The target is a dinitrogenase iron-molybdenum cofactor biosynthesis domain-containing protein from Pseudomonadota.

Target sequence: MKIAVASQEGLIVDTHFGHARQFLIYEVSGETCELLERRAVEQYCVGGQSMSSAIDGILAAVSDCHAVLVAMIGEPPRERLAAIGVQAVSDYANQPIDAALGDYARRQASE

Starting minibinder: SESPLERRRRLLMAEVRRILREEGFNKPAYVKPNSFKPGRFFAVVEVDSPEKAEEVQRALERRGIPLELLLLGEVEDRGRRRFLAVFAVLQ

This is the structural model for those sequences.
């Protein structure tokens, strides 16, 4: 499954969804995860203002993913993601990406 | 074992990919379940331009897969620019 991660440096889940400048796209299969690409995006929350033209780019950037791991996300963007079939996951703030992906995948398999 | 919903998702994805290949669109496509409409799906198709998203929609509709375009956004990886078009599959 594809899982997106909001991360500045690609090490930890450190980024608020609205402040993301990139998403890391991982393929997660069993106990392995592989970074497929980095998708650059324009922030949609800049200086306390929403950039409406940027929101479609951010939503599209994760739109082929099962989930997006973020440090924080508000309810409006969470609803937009759900409307396109993307689960927003904020349970792994400041955790290493590989650990977060592994734990998320295990939880999904055991549902 | 594969659930009935996962089987339908997989088969729809193969059908979408087959149609797109036959119509000359050699770009990735992915199908996901719609959590708000059980039994329904989203299709996400990579395209080079907004005009190609319309062509993709028409091609799939001609082949019996009706769609609604929900959003279209530009993404970039290391200077490579492309669009992702997100469709609701309408049955």
């Amino acid at each position: 499954m594809k899982i997106a991660v909001a991360s500045q440096e690609g090490l930890i889940v450190d980024t608020h969804f609205g402040h993301a400048r990139q998403f890391l796209i991982y393929e997660v299969s069993g106990e392995t995860c592989e970074l497929l690409e980095r998708r650059a995006v324009e922030q949609y929350c800049v200086g306390g203002q929403s950039m409406s033209s940027a929101i479609d780019g951010i939503l599209a950037a994760v739109s082929d993913c099962h989930a997006v791991l973020v440090a924080m996300i508000g309810e409006p963007p969470r609803e937009r993601l759900a409307a396109i079939g993307v689960q927003a996951v904020s349970d792994y703030a400041n955790q290493p990406i590989d650990a977060a992906l592994g734990d998320y995948a295990r939880r999904q398999a055991s549902e | 074992s594969e659930s009935p919903l996962e089987r339908r998702r997989r088969l729809l994805m193969a059908e979408v990919r087959r149609i797109l290949r036959e119509e000359g669109f050699n770009k990735p496509a992915y199908v996901k379940p719609n959590s708000f409409k059980p039994g329904r799906f989203f299709a996400v198709v990579e395209v080079d331009s907004p005009e190609k998203a319309e062509e993709v929609q028409r091609a799939l509709e001609r082949r019996g897969i009706p769609l609604e375009l929900l959003l279209l956004g530009e993404v970039e990886d290391r200077g490579r620019r492309r669009f992702l078009a997100v469709f609701a599959v309408l049955q």

All structures and outcomes here are computed predictions, and none is an experimental measurement.

Problem: What does the replacement Y30A, on the binder's first strand, do to the starting design?

Solution: It is predicted to be tolerated, and the start remains the current lead. Alanine gives up the ring's packing against target D64, while small contacts form elsewhere, so the ring appears dispensable.

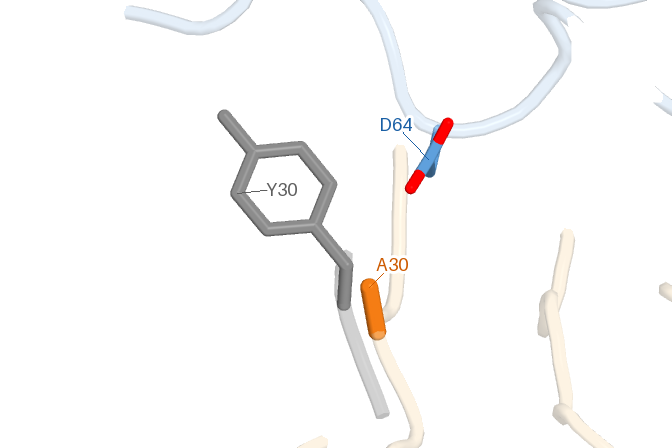
Y30A beside target D64, with the old side chain gray, the new one orange and target residues blue. In every panel, a dashed line is a polar contact in that particular model; the discussion ignores those that don't recur across predictions.

Problem: Does S35A, in a binder loop, make a difference?

Solution: This mutant is predicted to be neutral and is not kept. Neither serine nor alanine makes a lasting contact with the target.

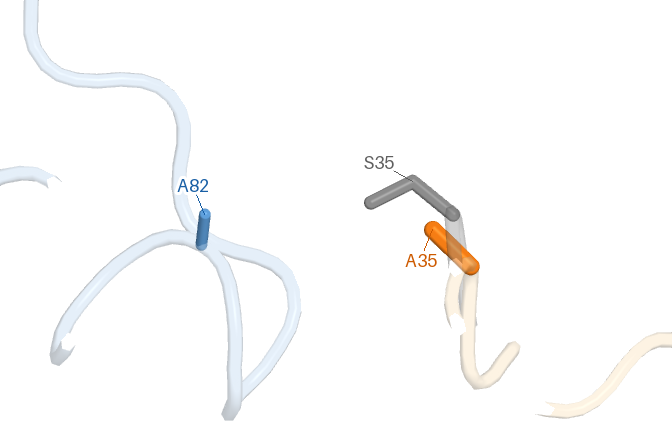
S35A with target A82.

Problem: How does the binder respond to K32V on its first strand?

Solution: The replacement is predicted to be severely damaging. Lysine hydrogen-bonds to the backbone of target S63, C65, I84 and G85, whereas the valine mutant has no reliable placement. An ammonium group suits a cluster of carbonyl oxygens, and valine probably cannot stand in for that anchor.

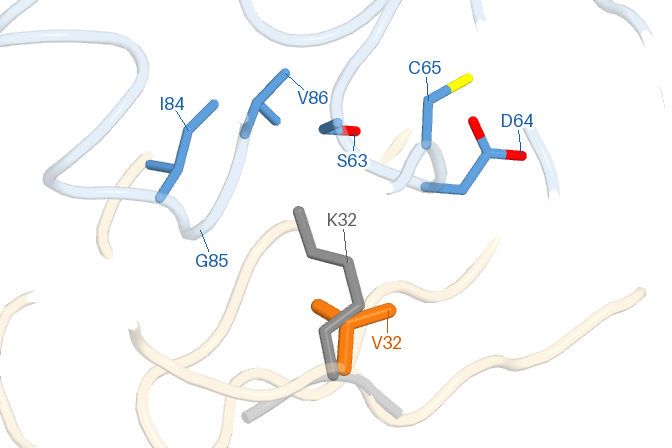
K32V overlaid on the earlier pose, with target S63, C65, I84 and G85.

Problem: What follows from L72V on the binder's third strand?

Solution: L72V is predicted to be advantageous, and this mutant becomes the current lead. Both side chains only graze target D56, so the benefit may be indirect. Binder F36 gains packing on target G85 and V86, and the binder's own V86 reaches target S63, although binder L71 leaves target I84.

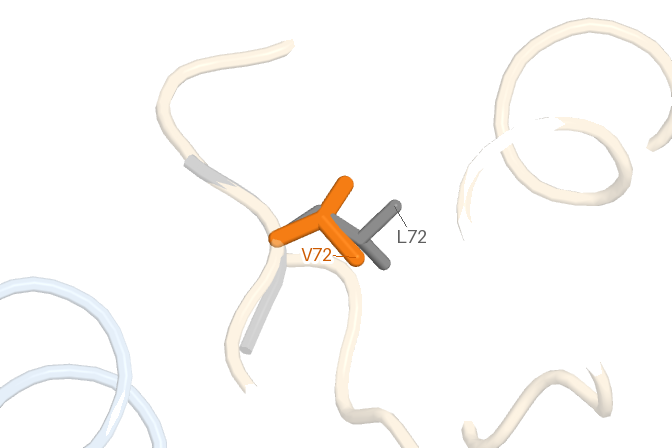
L72V, with no target residue near enough to draw.

Problem: And if that position takes isoleucine, V72I?

Solution: The extra carbon is predicted to be damaging, so valine stays. Contact with target D56 remains marginal, and binder L71 returns to target I84, as with leucine at 72. Size here may influence how the strand settles.

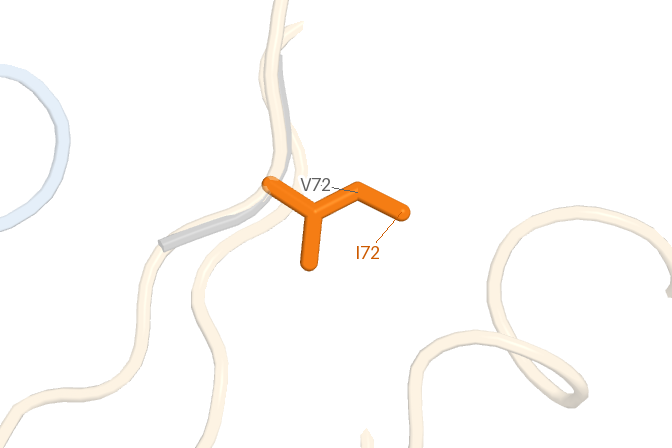
V72I, with no target residue in drawing range.

Problem: How do Y30P on the first strand and F36W in the nearby loop fare together?

Solution: The pair is predicted to be strongly damaging. Tyrosine rests against target K2 and D64, but proline merely brushes D64. Tryptophan keeps target A82 and hydrogen-bonds to its backbone, yet loses target G85, V86 and Q87. Proline may disturb the strand or the larger ring may fit poorly; their effects cannot be separated.

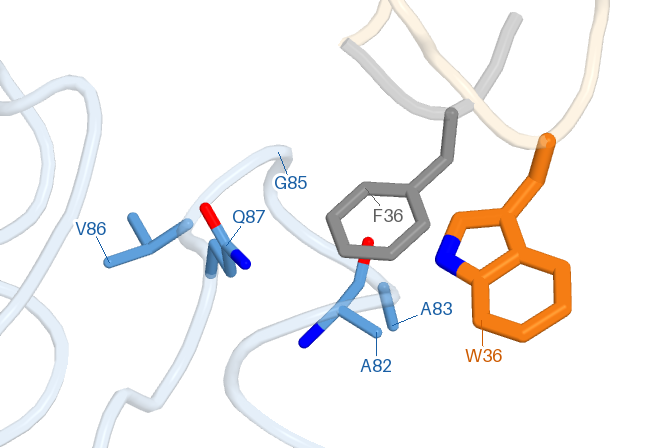
F36W with target A82, G85, V86 and Q87.

Problem: What happens when K32Y on the first strand joins L71K on the third?

Solution: This mutant is predicted to be damaging, and it docks differently. Position 32 trades its backbone hydrogen bonds for packing on target Q95 and P96. Position 71 leaves target L59 and A60 for L11 and a salt bridge with E9. The new contacts apparently fail to repay the loss.

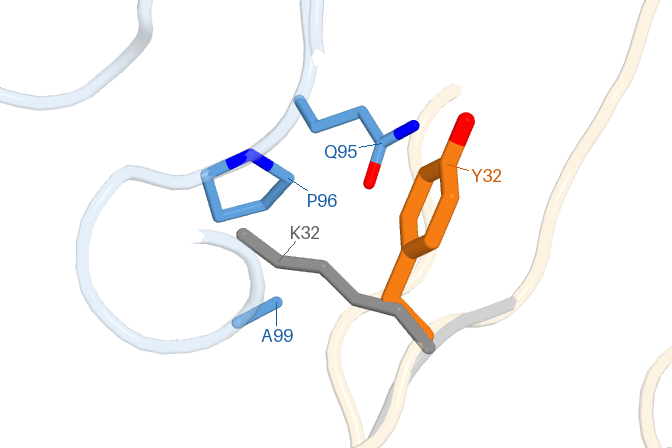
K32Y with target Q95, P96 and A99, the old binder overlaid on the new pose.

Problem: What is the effect of reversing a fourth-strand charge with R82D?

Solution: The reversal is predicted to be damaging. Arginine forms a salt bridge with target E37, while aspartate holds no stable contact. That bridge seems worth the cost of placing arginine near the positive target R39.

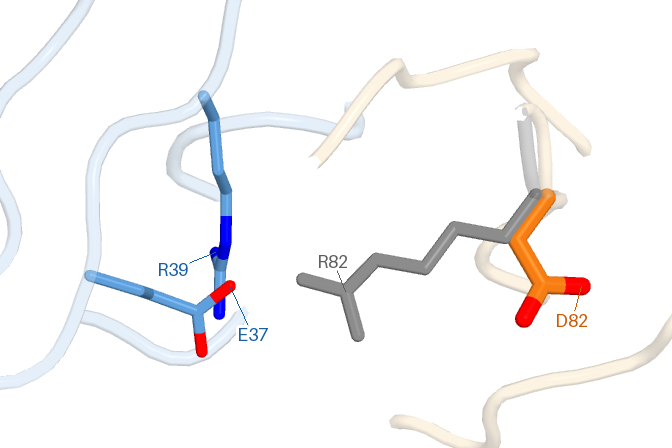
R82D with target E37 and R39.

Problem: Does the loop replacement N34T matter?

Solution: It is predicted to be damaging. Asparagine only skims target G85, threonine has no persistent partner, and binder L70 gains contact with target I84. These small shifts do not explain the result.

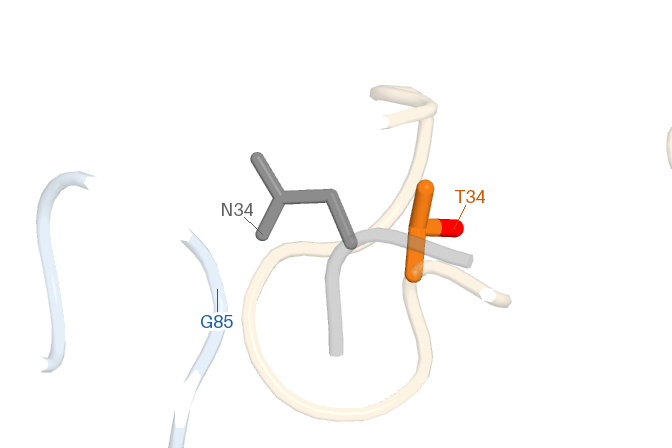
N34T with target G85.

Problem: How does L71E on the third strand compare with the current lead?

Solution: Glutamate is predicted to be highly damaging. Leucine lies against the target's helical L59 and A60, whereas the mutant finds no convincing pose. Burying a charge against these nonpolar residues is probably costly, especially near the acidic target D56.

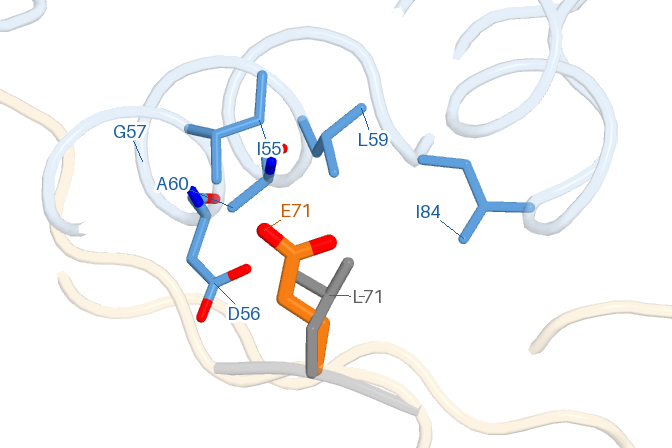
L71E overlaid on the earlier pose, with target D56, L59, A60 and I84.

Problem: What comes of pairing G73N on the third strand with L84Y on the fourth?

Solution: Together they are predicted to be severely damaging. In the current lead, binder G73 lightly meets target D56, G57 and A60, and binder L84 rests on A60. The mutant cannot be placed with confidence. Both replacements add bulk facing one helix, and either could crowd it.

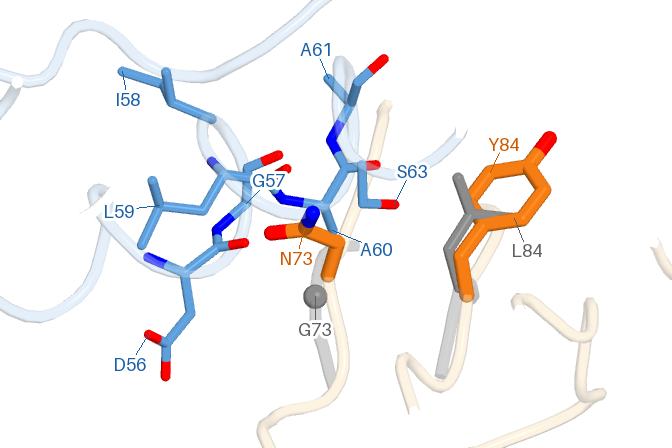
G73N and L84Y overlaid on the earlier pose, with target D56, G57, A60 and S63.

Problem: What if only the glycine changes, as G73L?

Solution: This single replacement is predicted to be very damaging too. The close approach to the target helix gives way to an uncertain docking, which suggests that position 73 has little room for a side chain.

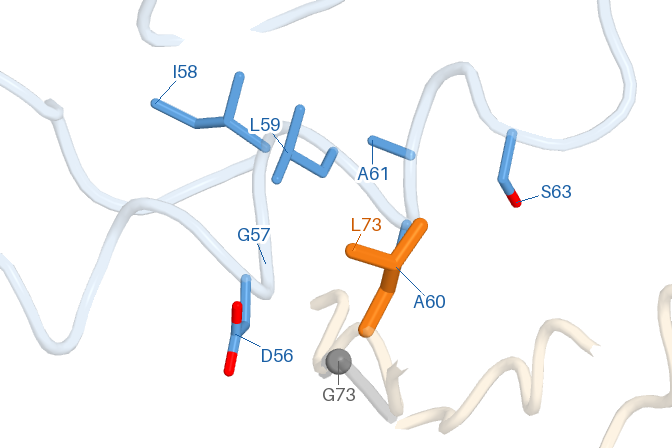
G73L overlaid on the earlier pose, with target D56, G57 and A60.

Problem: How does the binder's loop take F36R?

Solution: Arginine is predicted to be tolerated, but it is not carried forward. It retains target A82 and exchanges packing on target G85, V86 and Q87 for a salt bridge with E79. Gain and loss seem to balance.

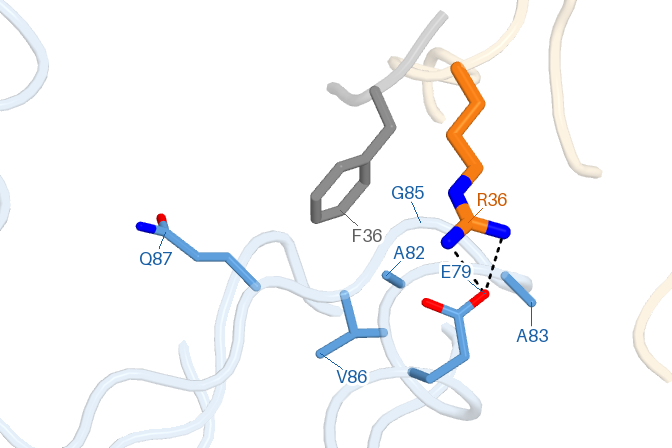
F36R with target E79, A82, G85, V86 and Q87.

Problem: What do Y30R and K32E do together on the first strand?

Solution: The combination is predicted to be strongly damaging. No dependable pose remains to replace the tyrosine's packing on target K2 and D64 or the lysine's hydrogen bonds. Glutamate cannot donate to backbone carbonyls and may repel target D64, though arginine could also contribute.

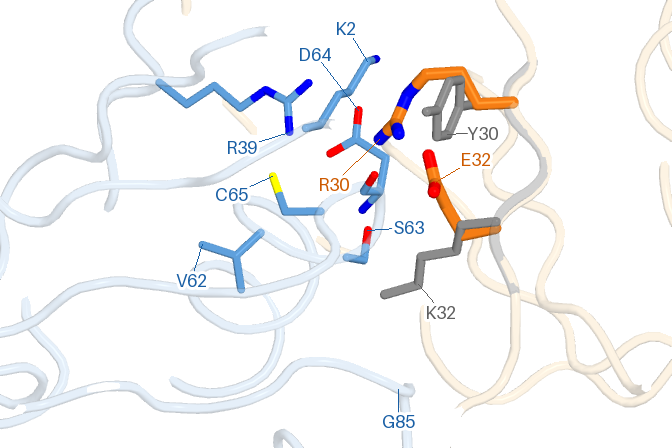
Y30R and K32E overlaid on the earlier pose, with target K2, S63, D64, C65 and G85.

Problem: Where does F42I, on the second strand, leave the design?

Solution: F42I is predicted to be advantageous and joins L72V in the current lead. Phenylalanine spans target A83, I84 and G85; isoleucine meets only I84, which binder L70 now reaches as well. A smaller side chain may allow a snugger fit around that hydrophobic residue.

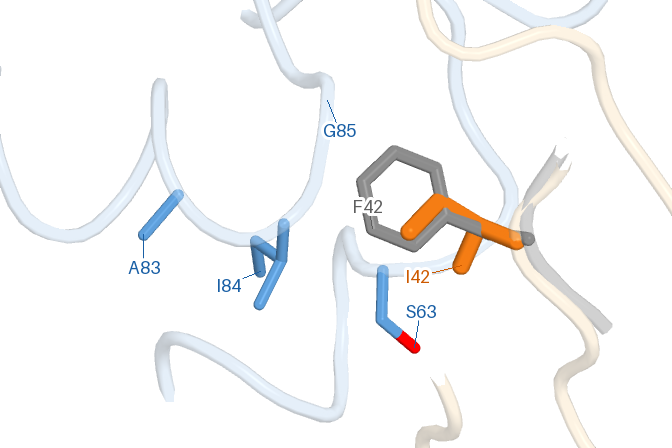
F42I with target A83, I84 and G85.

Problem: With I42 in the binder, what does the loop replacement F36R do?

Solution: Now it is predicted to be severely damaging. Arginine again loses target G85, V86 and Q87. It touches target A82 and A83 and hydrogen-bonds to the E79 backbone, but forms no salt bridge. Packing also disappears between binder K32 and target D64, and between binder V86 and target S63. Perhaps the ring at 36 matters more once the ring at 42 is gone.

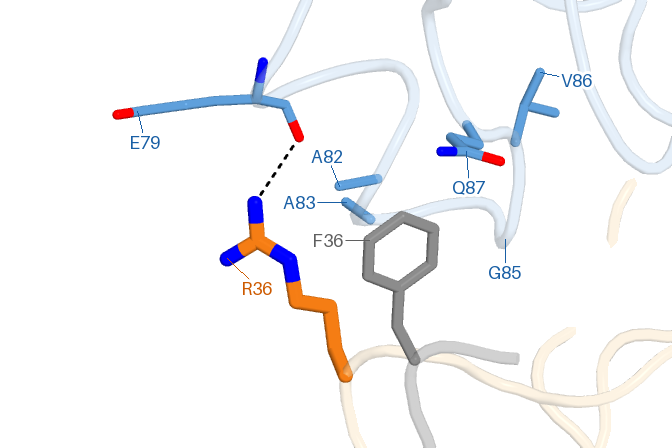
F36R among target E79, A82, A83, G85, V86 and Q87.

Problem: What about E76R, a charge reversal on the third strand?

Solution: It is predicted to be tolerated, leaving the current lead unchanged. Either residue makes a backbone-to-backbone hydrogen bond with target A40, which probably explains the indifference. Arginine adds packing on A40 and a salt bridge to target E42, without evident benefit.

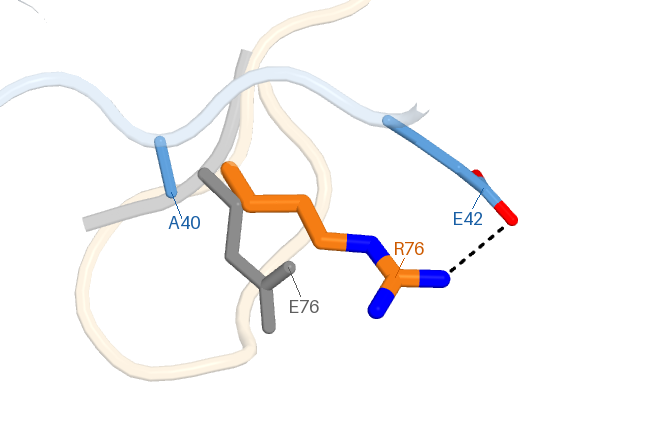
E76R with target A40 and E42.

Problem: How does a mutant carrying S35D in the loop and L71K on the third strand behave?

Solution: These replacements are predicted to be highly damaging. Serine's glancing contact with target H66 and G85 and leucine's packing on target L59 and A60 give way to an unresolved pose. Every mutant with a charge at 71 falls behind, which points toward lysine, although aspartate may share the blame.

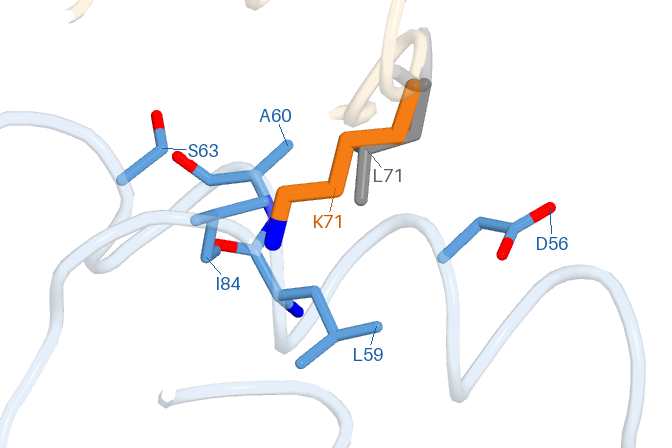
L71K overlaid on the earlier pose, with target D56, L59, A60 and I84.

Problem: What results from Y30F on the first strand with L84H on the fourth?

Solution: The pair is predicted to be advantageous, and both are kept. Phenylalanine preserves the packing on target K2 and D64. Histidine replaces nonpolar contact with target A60 by hydrogen bonds to its backbone and to target S63. The third strand also adjusts, gaining packing on target D56, R39 and E37 while losing A61. The new hydrogen bonds are a plausible cause, but neither replacement is tested alone.

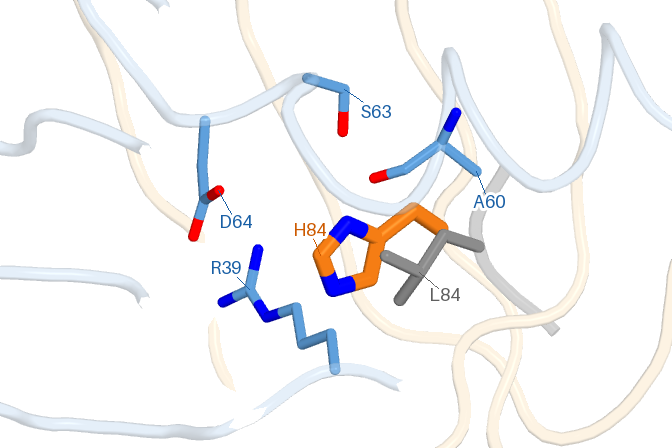
L84H with target R39, A60, S63 and D64.

The best design overall combines Y30F, F42I, L72V and L84H. The set is predicted to be strongly advantageous over the start, with a confidently modelled interface.

Final sequence: SESPLERRRRLLMAEVRRILREEGFNKPAFVKPNSFKPGRFIAVVEVDSPEKAEEVQRALERRGIPLELLLVGEVEDRGRRRFHAVFAVLQ

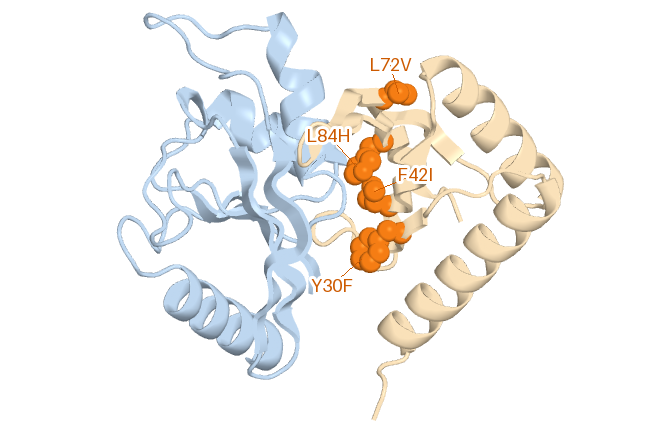
The final complex, with the target pale blue, the binder pale orange and side chains that differ from the start as orange spheres.

What, then, does this target want from a binder? The predictions favor a sheet that lies against its helices and is secured by polar contacts. Lysine at binder position 32 supplies hydrogen bonds to the backbone of target S63, C65, I84 and G85, and arginine at 82 pairs with target E37. Nonpolar leucine at 71 covers target L59 and A60, while glycine at 73 appears to leave room for that helix. Isoleucine at 42 meets target I84, best accompanied by phenylalanine at 36. Valine is preferred at 72, asparagine over threonine at 34, and hydrogen-bonding histidine at 84 is favored in combination with phenylalanine at 30. Binder position 76 bonds through its backbone and accepts either charge.

The predictions disfavor replacing binder K32, placing a charge at 71, adding bulk at 73 or making 82 acidic. They also caution against assuming that a replacement tolerated in one design stays harmless after a neighboring residue changes.